# Reading an antibody interface on a DUF2218 protein

The target is a DUF2218 domain-containing protein from Actinomycetes, and the binder is an antibody Fv.

Target sequence: MPTTTLVTSVQLSKAEALEILSDALSASWVSDDPGEVTLALHDGVMLSIEVPKFGEDLPLTLDCHHRDPKVLEQVVNQVVSTLTGTLGWTIHIPL

Starting design: VH: EVQLVQSGAEVKKPGSSVKVSCKASGGSSSLRVVSWVRQAPGQGLEWMGGINRIFGTTNYAQKFQGRVTITADESTSTAYMELSSLRSEDTAVYYCARPDGGYSVLNLDSWGQGTLVTVSS VL: NFMLTQPHSVSESPGKTVTISCTRSSGNIDVYLVYWYQQRPGSAPTTVIYRNDKRPSGVPDRFSGSIDSSSNSASLTISGLKTEDEADYYCQSRDGSTNTAVFGGGTKLTVL

Co-folded model of the target and the binder:
Amino acid sequence: MPTTTLVTSVQLSKAEALEILSDALSASWVSDDPGEVTLALHDGVMLSIEVPKFGEDLPLTLDCHHRDPKVLEQVVNQVVSTLTGTLGWTIHIPL
Amino acid sequence: EVQLVQSGAEVKKPGSSVKVSCKASGGSSSLRVVSWVRQAPGQGLEWMGGINRIFGTTNYAQKFQGRVTITADESTSTAYMELSSLRSEDTAVYYCARPDGGYSVLNLDSWGQGTLVTVSS
Amino acid sequence: NFMLTQPHSVSESPGKTVTISCTRSSGNIDVYLVYWYQQRPGSAPTTVIYRNDKRPSGVPDRFSGSIDSSSNSASLTISGLKTEDEADYYCQSRDGSTNTAVFGGGTKLTVL
């Protein structure tokens, strides 16, 4: 399944990140299992949050996925625009 | 220090509407994020809805969906809550509240003094 | 759709410690932030704990918040109880499905 990873500039707990991203992206929670938390964005794009690994002080990482790579690209561009423009986050998309 | 000043007490008839205002002054006077909470006599707190102008969202508790409208006017640092089709059980004190520096409608750091709305025949 | 269940009342003597529970009926409390509010009679509420365990400026460090994953609950703990702590206490958390907030039913703390 096509996936885009966003490496952010922020260090937030999973609960803190979920609260701000739910508001910022108008997203609802599809799963709130701590190991499988997923936010539903528009157009069927799903976003999951990766938190710092054990013993590490690493920034928040977001994984967006959708079956259609064109839909994924469109929604990811909107997410990046919101996070950088409204929240002032720095976003890096590794390749 | 921010202060939230609400409009005065109102007495309303069943079936009418009420619009309560909440004006921020002092300190950080932005009303970009505002929640409205009510408390019926002798009862607990009940979250009605909130507006988040930072993200351009407005959310209402299901109980009030279709009867409540929350708005804000940045030029006057004033938020409004309008509740329509009033019933006697809407008799309550209505509070506005905001975060002092956060983004969340759950962050109710500063509260208005409350506005008593009495719904009676 | 969920509830936050609090005990109706708790009481304890001055100088002692009290814990007020807040149990989430559905959804995992570990991923939702919890906020705690104090309301004295005739007054607007004030925040005593935000984002699970943080104290606003001016709130004494004898107020603390915690999360218990196994019982799906949050707790407000007040140590060194003083008579001025006698108030109603409310927890609050998010409904993730609707992006709305929910208050617990409230707990009346009596300091005997």

The target's site includes a helix bearing acidic E16, E19 and D23 among nonpolar A15, L18 and I20. Beside it lie a loop containing W29 and D32, the strand residue V37, and helical T86 and L87.

Binder residues are always marked heavy or light, and numbering runs sequentially along each chain. All structures and outcomes here are computed, and none has been checked by experiment.

## CDR-L1 and the target loop

Light V31 rests against target L18, W29, D32, P34 and V37. Does light V31F confer improved recognition of the target?

Prediction: No; modelled recognition is essentially unaffected, and valine stays. The ring keeps target L18, W29 and V37 and reaches K14, but leaves D32 and P34, so gains and losses may cancel.

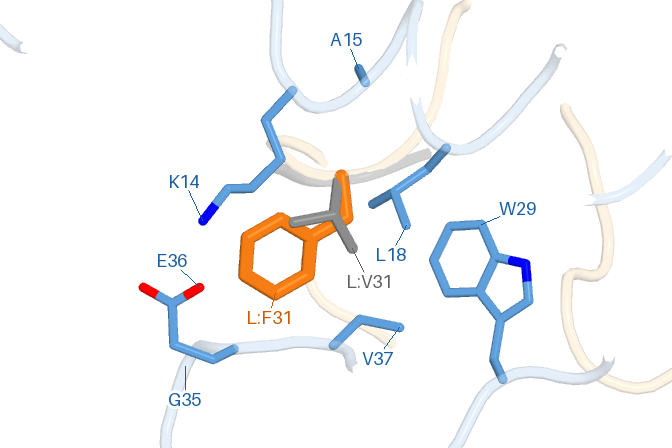
Light V31F near target K14, L18, W29 and V37, with the old side chain gray, the new one orange and target residues blue. In every panel, a dashed line is a polar contact in that particular model; some don't hold up in repeat predictions, and the text doesn't count them.

Light G27 only grazes target D32. Should you expect light G27F to boost binding?

Prediction: No, expect little change, so glycine stays. The phenylalanine finds no lasting partner, and light Y32 loses its contact with target D32 at little apparent cost.

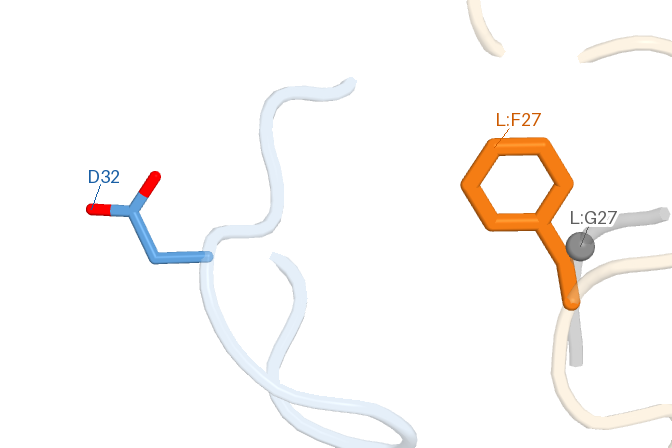
Light G27F with target D32.

## The light chain along the acidic helix

Light Y32 touches target W29 and hydrogen-bonds to D32. Light R94, in CDR-L3, lies against target E19 and W29 and forms salt bridges with E19 and D23. Do light Y32M and R94Y strengthen the binder's hold?

Prediction: No, predicted binding gets far weaker. The mutant cannot be placed reliably on the target, and either mutation could be responsible.

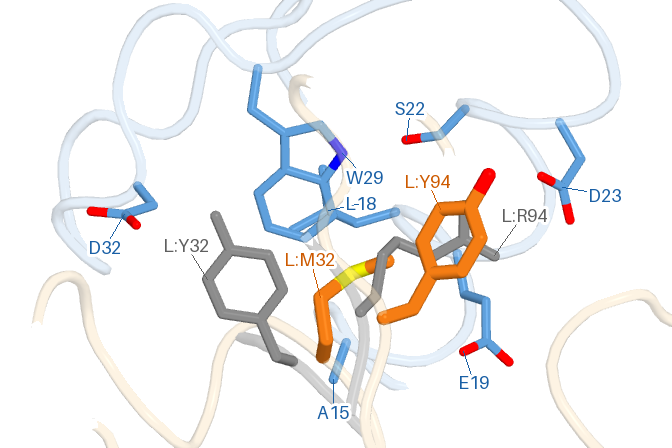
Light R94Y and Y32M overlaid on the earlier pose, with target E19, D23, W29 and D32.

Light R94M alone replaces the arginine that meets target E19, D23 and W29. Is binding lower or higher afterward?

Prediction: Far lower in the model, with no dependable bound arrangement. Methionine is long and flexible but lacks arginine's charged, hydrogen-bonding tip, which probably suits this acidic surface.

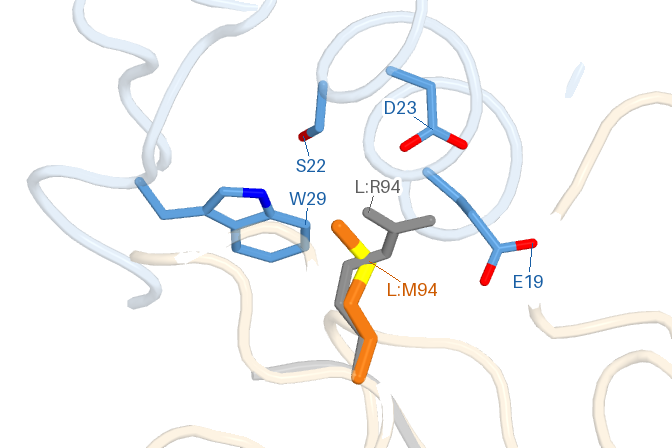
Light R94M overlaid on the earlier pose, with target E19, S22, D23 and W29.

Light Y35, in CDR-L1, hydrogen-bonds to target E19, also a partner of light R94. Can you say whether the binder attaches better after light Y35I and R94S?

Prediction: No, it is predicted to attach much less well, and its position is uncertain. Isoleucine has no hydroxyl and serine is short and neutral, so target E19 plausibly loses both partners.

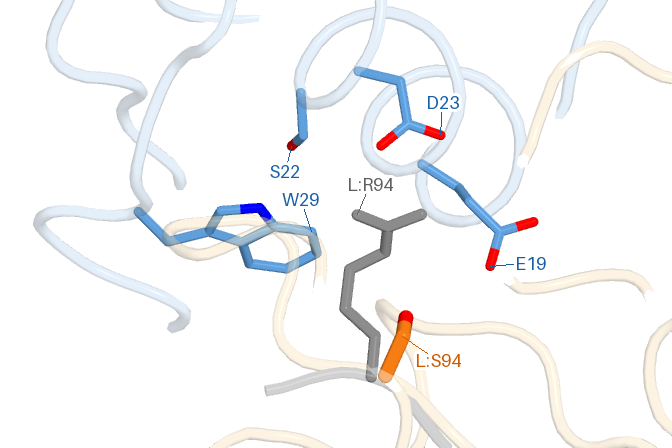
Light R94S overlaid on the earlier pose, with target E19, S22, D23 and W29.

In CDR-L1, light D30 brushes target A15 and P34, while light L33 sits against target A15, E16 and E19. Would you expect light D30G and L33A to loosen the hold?

Prediction: Yes, the computed hold loosens greatly, leaving no trustworthy pose. Alanine may leave a gap against the helix, and glycine may make the loop too flexible.

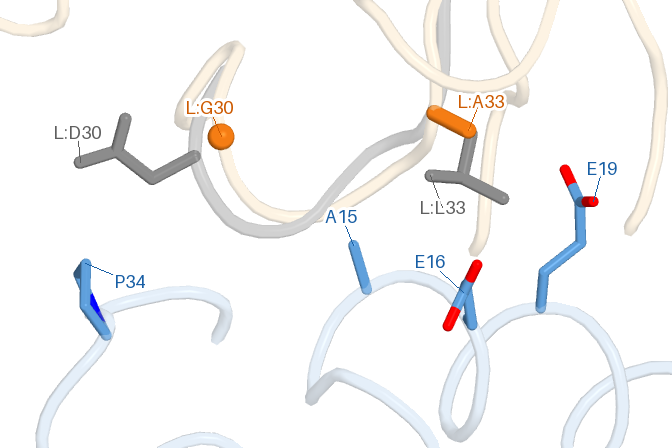
Light L33A and D30G overlaid on the earlier pose, with target A15, E16, E19 and P34.

## Around target S28 and W29

Heavy N107, in CDR-H3, has no stable target contact, and light S97, in CDR-L3, skims target S28. Do heavy N107Q and light S97K confer improved recognition?

Prediction: Yes, modelled recognition improves, and both mutations enter the best design so far. Heavy Q107 still lacks a steady partner, and light K97 only brushes target S28 and W29. Positive charge may suit the acidic site, but the contacts do not explain the gain.

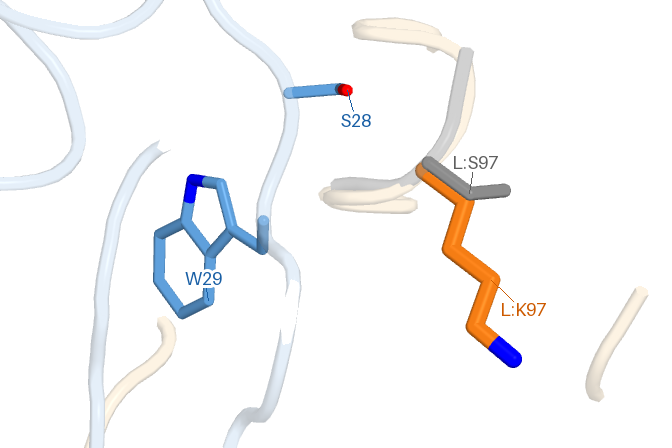
Light S97K with target S28 and W29.

In this design, light V31 touches target L18, W29, D32 and P34. Should you expect light V31N to boost binding?

Prediction: Yes, a boost is expected, and the mutation is carried forward. Asparagine hydrogen-bonds to target K14 and lies against L18, W29 and V37. That bond may account for the gain, which comes even though light K54 and R94 lose their salt bridges.

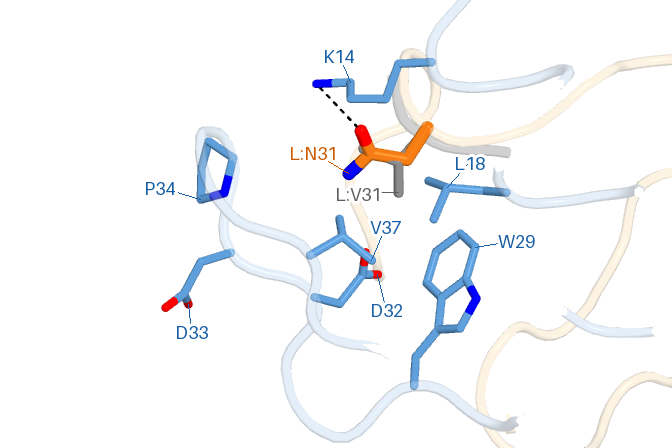
Light V31N with target K14, L18, W29 and V37.

## Around target E16 and E19

Light G27 grazes target D32, light L33 covers target A15, E16 and E19, and light R51, in CDR-L2, forms a salt bridge with target E16. Do light G27N, L33N and R51V strengthen the hold?

Prediction: No, computed binding is much weaker than in the best design so far. Light N27 makes no lasting contact, light N33 hydrogen-bonds to target E19, and light V51 touches target E16, whose salt bridge passes to light K54. Light N31 loses its bond to target K14. Giving up leucine's nonpolar surface or arginine's charge could underlie the decline.

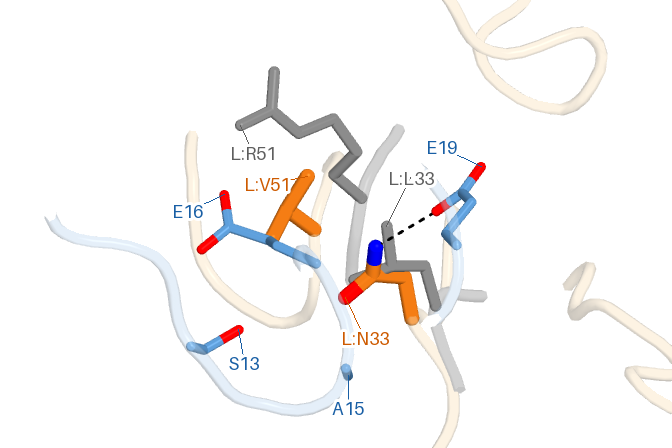
Light L33N and R51V with target A15, E16 and E19.

Heavy S104, in CDR-H3, hydrogen-bonds to target E19, and light D30 lightly touches target K14 and A15. Is binding lower or higher after heavy S104V and light D30F?

Prediction: Much lower, as modelled. Heavy V104 presses against target E19 without a hydrogen bond, and light F30 merely grazes target A15. Covering a carboxylate with a nonpolar group is probably costly, though either mutation may contribute.

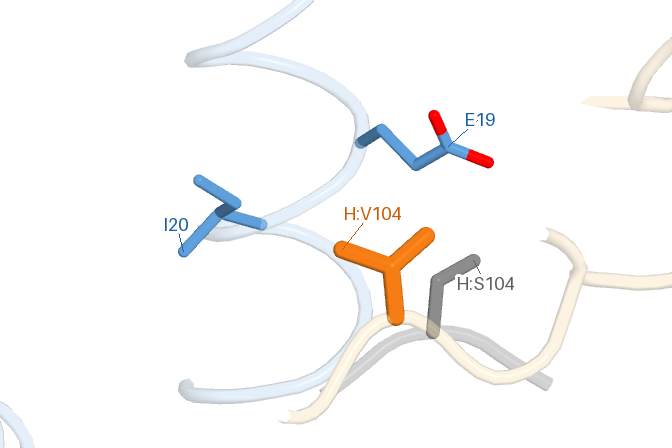
Heavy S104V with target E19 and I20.

## CDR-L1 and CDR-L3 beside target W29

Heavy S28, in CDR-H1, has no steady partner. Light N31 bonds to target K14 and touches L18, W29 and V37, while light Y32 meets target W29 and D32. Can you say whether the binder attaches better after heavy S28N with light N31V and Y32F?

Prediction: Yes, it is predicted to attach better, and this mutant becomes the best design so far. Light F32 settles against target L18 and W29, light V31 touches target W29 and V37, and heavy N28 remains unengaged. Light R94 regains its salt bridge to target D23 and light K97 gains a backbone hydrogen bond with target S28, while light R51 loses its salt bridge. Better nonpolar packing is a plausible cause, but no mutation is isolated.

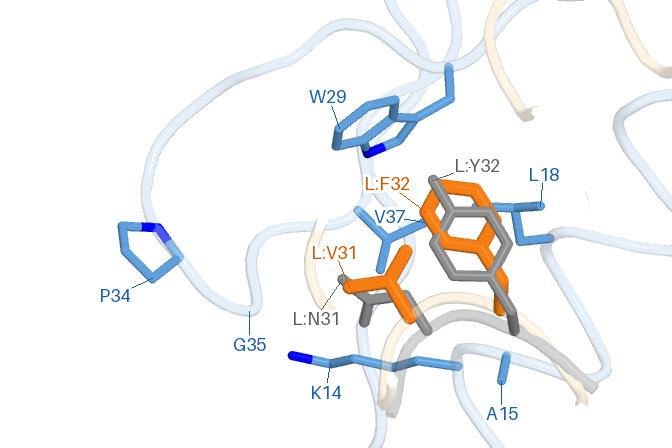
Light N31V and Y32F with target K14, L18, W29 and V37.

Light K54, in CDR-L2, forms a salt bridge with target E16. Light K97 has its backbone bond with target S28 and leans on W29. Would you expect light K54Q and K97E to loosen the hold?

Prediction: Yes, the modelled hold loosens sharply. Light Q54 has no steady contact, and light E97 only skims target S28 and W29. A more negative binder probably suits this acidic site poorly.

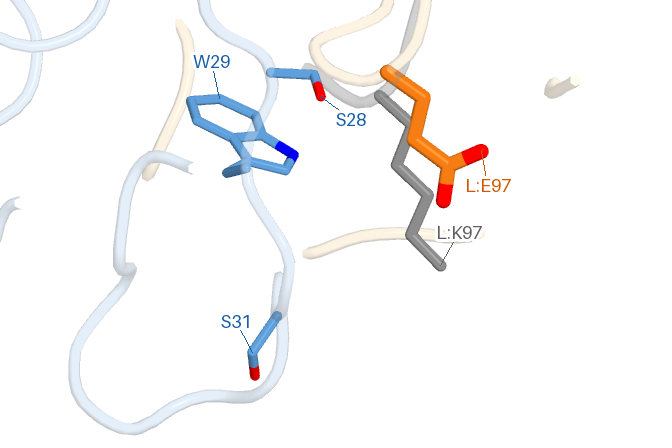
Light K97E with target S28, W29 and S31.

Light D30 grazes target A15, light K97 engages target S28 and W29, and light N99 hydrogen-bonds to the backbone of target A27. Do light D30W, K97E and N99Y confer improved recognition?

Prediction: No, predicted recognition worsens greatly, and no reliable pose emerges. The charge reversal, added bulk or loss of asparagine's bond could each play a part.

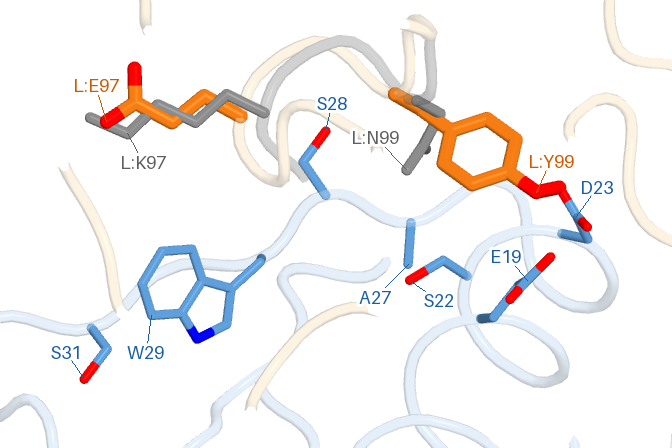
Light N99Y and K97E with target D23, A27, S28 and W29.

Heavy Y103, in CDR-H3, rests on target L87. Light V31 touches target W29 and V37, and light K97 meets target S28 and W29. Should you expect heavy Y103F with light V31N and K97S to boost binding?

Prediction: No, expect a decline. Heavy F103 shifts to target I20, light N31 bonds to target K14, and light S97 only brushes target S28. Light F32 loses target L18, and light R94 loses its salt bridge. Since light V31N helped earlier, the cost may lie in the other mutations or in its new neighbor, light F32.

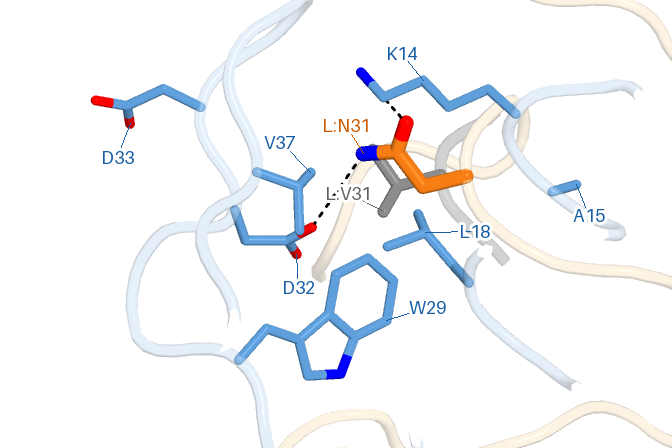
Light V31N with target K14, L18, W29 and V37.

Light F32 nestles against target L18 and W29. Does light F32M strengthen the hold?

Prediction: No, computed binding gets far weaker. Methionine keeps target W29 but loses L18, and light K97 also slips off target W29. A flat aromatic ring seems to fill this space better than a flexible chain.

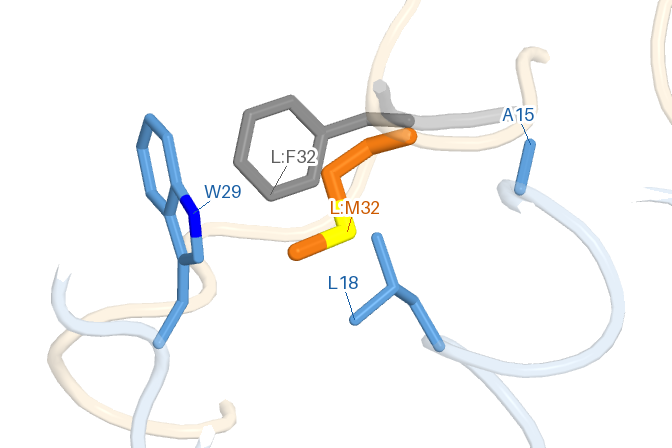
Light F32M with target A15, L18 and W29.

Light F32 contacts target L18 and W29, while light R94 lies along target E19 and pairs with D23. Is binding lower or higher after light F32W and R94H?

Prediction: Far lower in the model, with the binder's placement unresolved. Histidine is shorter than arginine and mostly neutral, which may be enough to explain this, so tryptophan's own effect is unknown.

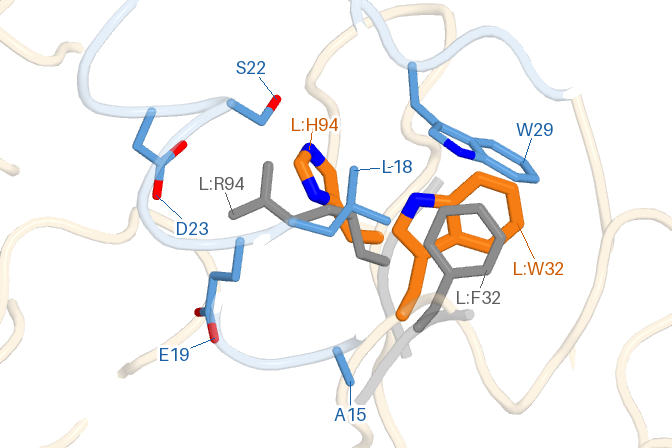
Light F32W and R94H with target L18, E19, D23 and W29.

Light Y35 bonds to target E19, light R94 meets target E19 and D23, and light K97 engages target S28 and W29. Can you say whether the binder attaches better after light Y35F, R94L and K97Y?

Prediction: No, it is expected to attach far less well, and no pose is convincing. Removing a hydroxyl and both positive charges probably leaves the acidic helix poorly matched.

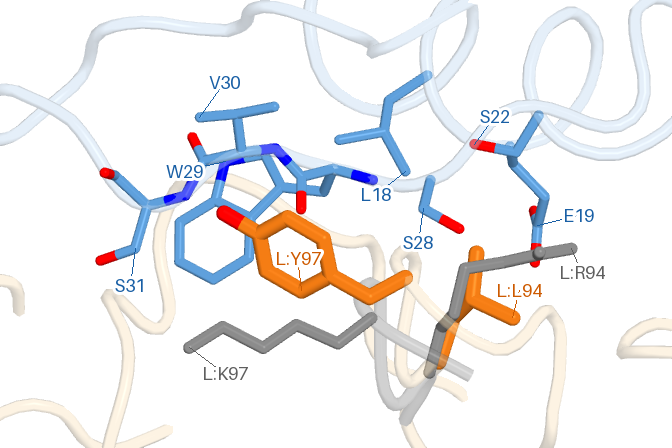
Light K97Y and R94L overlaid on the earlier pose, with target E19, S22, S28 and W29.

## The whole interface

The best design overall carries heavy S28N and N107Q and light Y32F and S97K, with light position 31 back at valine. It is predicted to bind far better than the start, with a confidently modelled interface.

Final design: VH: EVQLVQSGAEVKKPGSSVKVSCKASGGNSSLRVVSWVRQAPGQGLEWMGGINRIFGTTNYAQKFQGRVTITADESTSTAYMELSSLRSEDTAVYYCARPDGGYSVLQLDSWGQGTLVTVSS VL: NFMLTQPHSVSESPGKTVTISCTRSSGNIDVFLVYWYQQRPGSAPTTVIYRNDKRPSGVPDRFSGSIDSSSNSASLTISGLKTEDEADYYCQSRDGKTNTAVFGGGTKLTVL

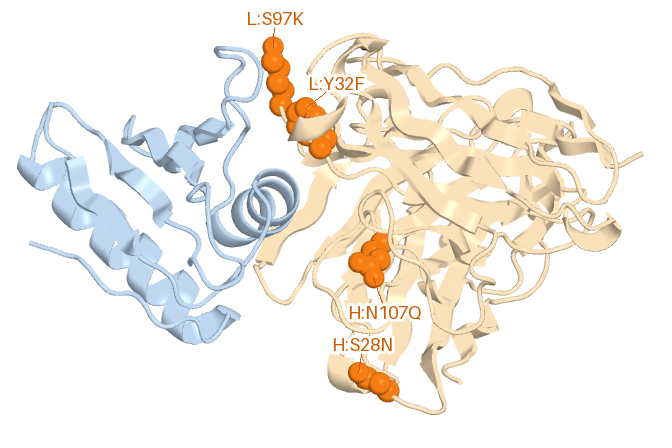
The final complex, with the target pale blue, the binder pale orange and side chains that differ from the start as orange spheres.

Along the acidic helix, the predictions favor positive charge and hydrogen-bond donors. Arginine at light 94 has the clearest support, since every mutant replacing it fares far worse, although its salt bridges come and go. The favored design also offers the hydroxyls of light Y35 and heavy S104 to target E19, light K54 to target E16, and nonpolar light L33 to the helix surface. Evidence for these comes only from combined mutations.

Beside target L18 and W29, the predictions favor phenylalanine at light 32, while light 31 accepts varied side chains. Light G96, K97 and N99 follow the target loop through hydrogen bonds involving backbone. Heavy F55 covers target D23, A24, T86 and L87 but is never varied.

The predictions argue against replacing light R94 or putting methionine at light 32. Less directly, they disfavor glutamate at light 97, replacing light D30 or L33, and removing the hydroxyls around target E19.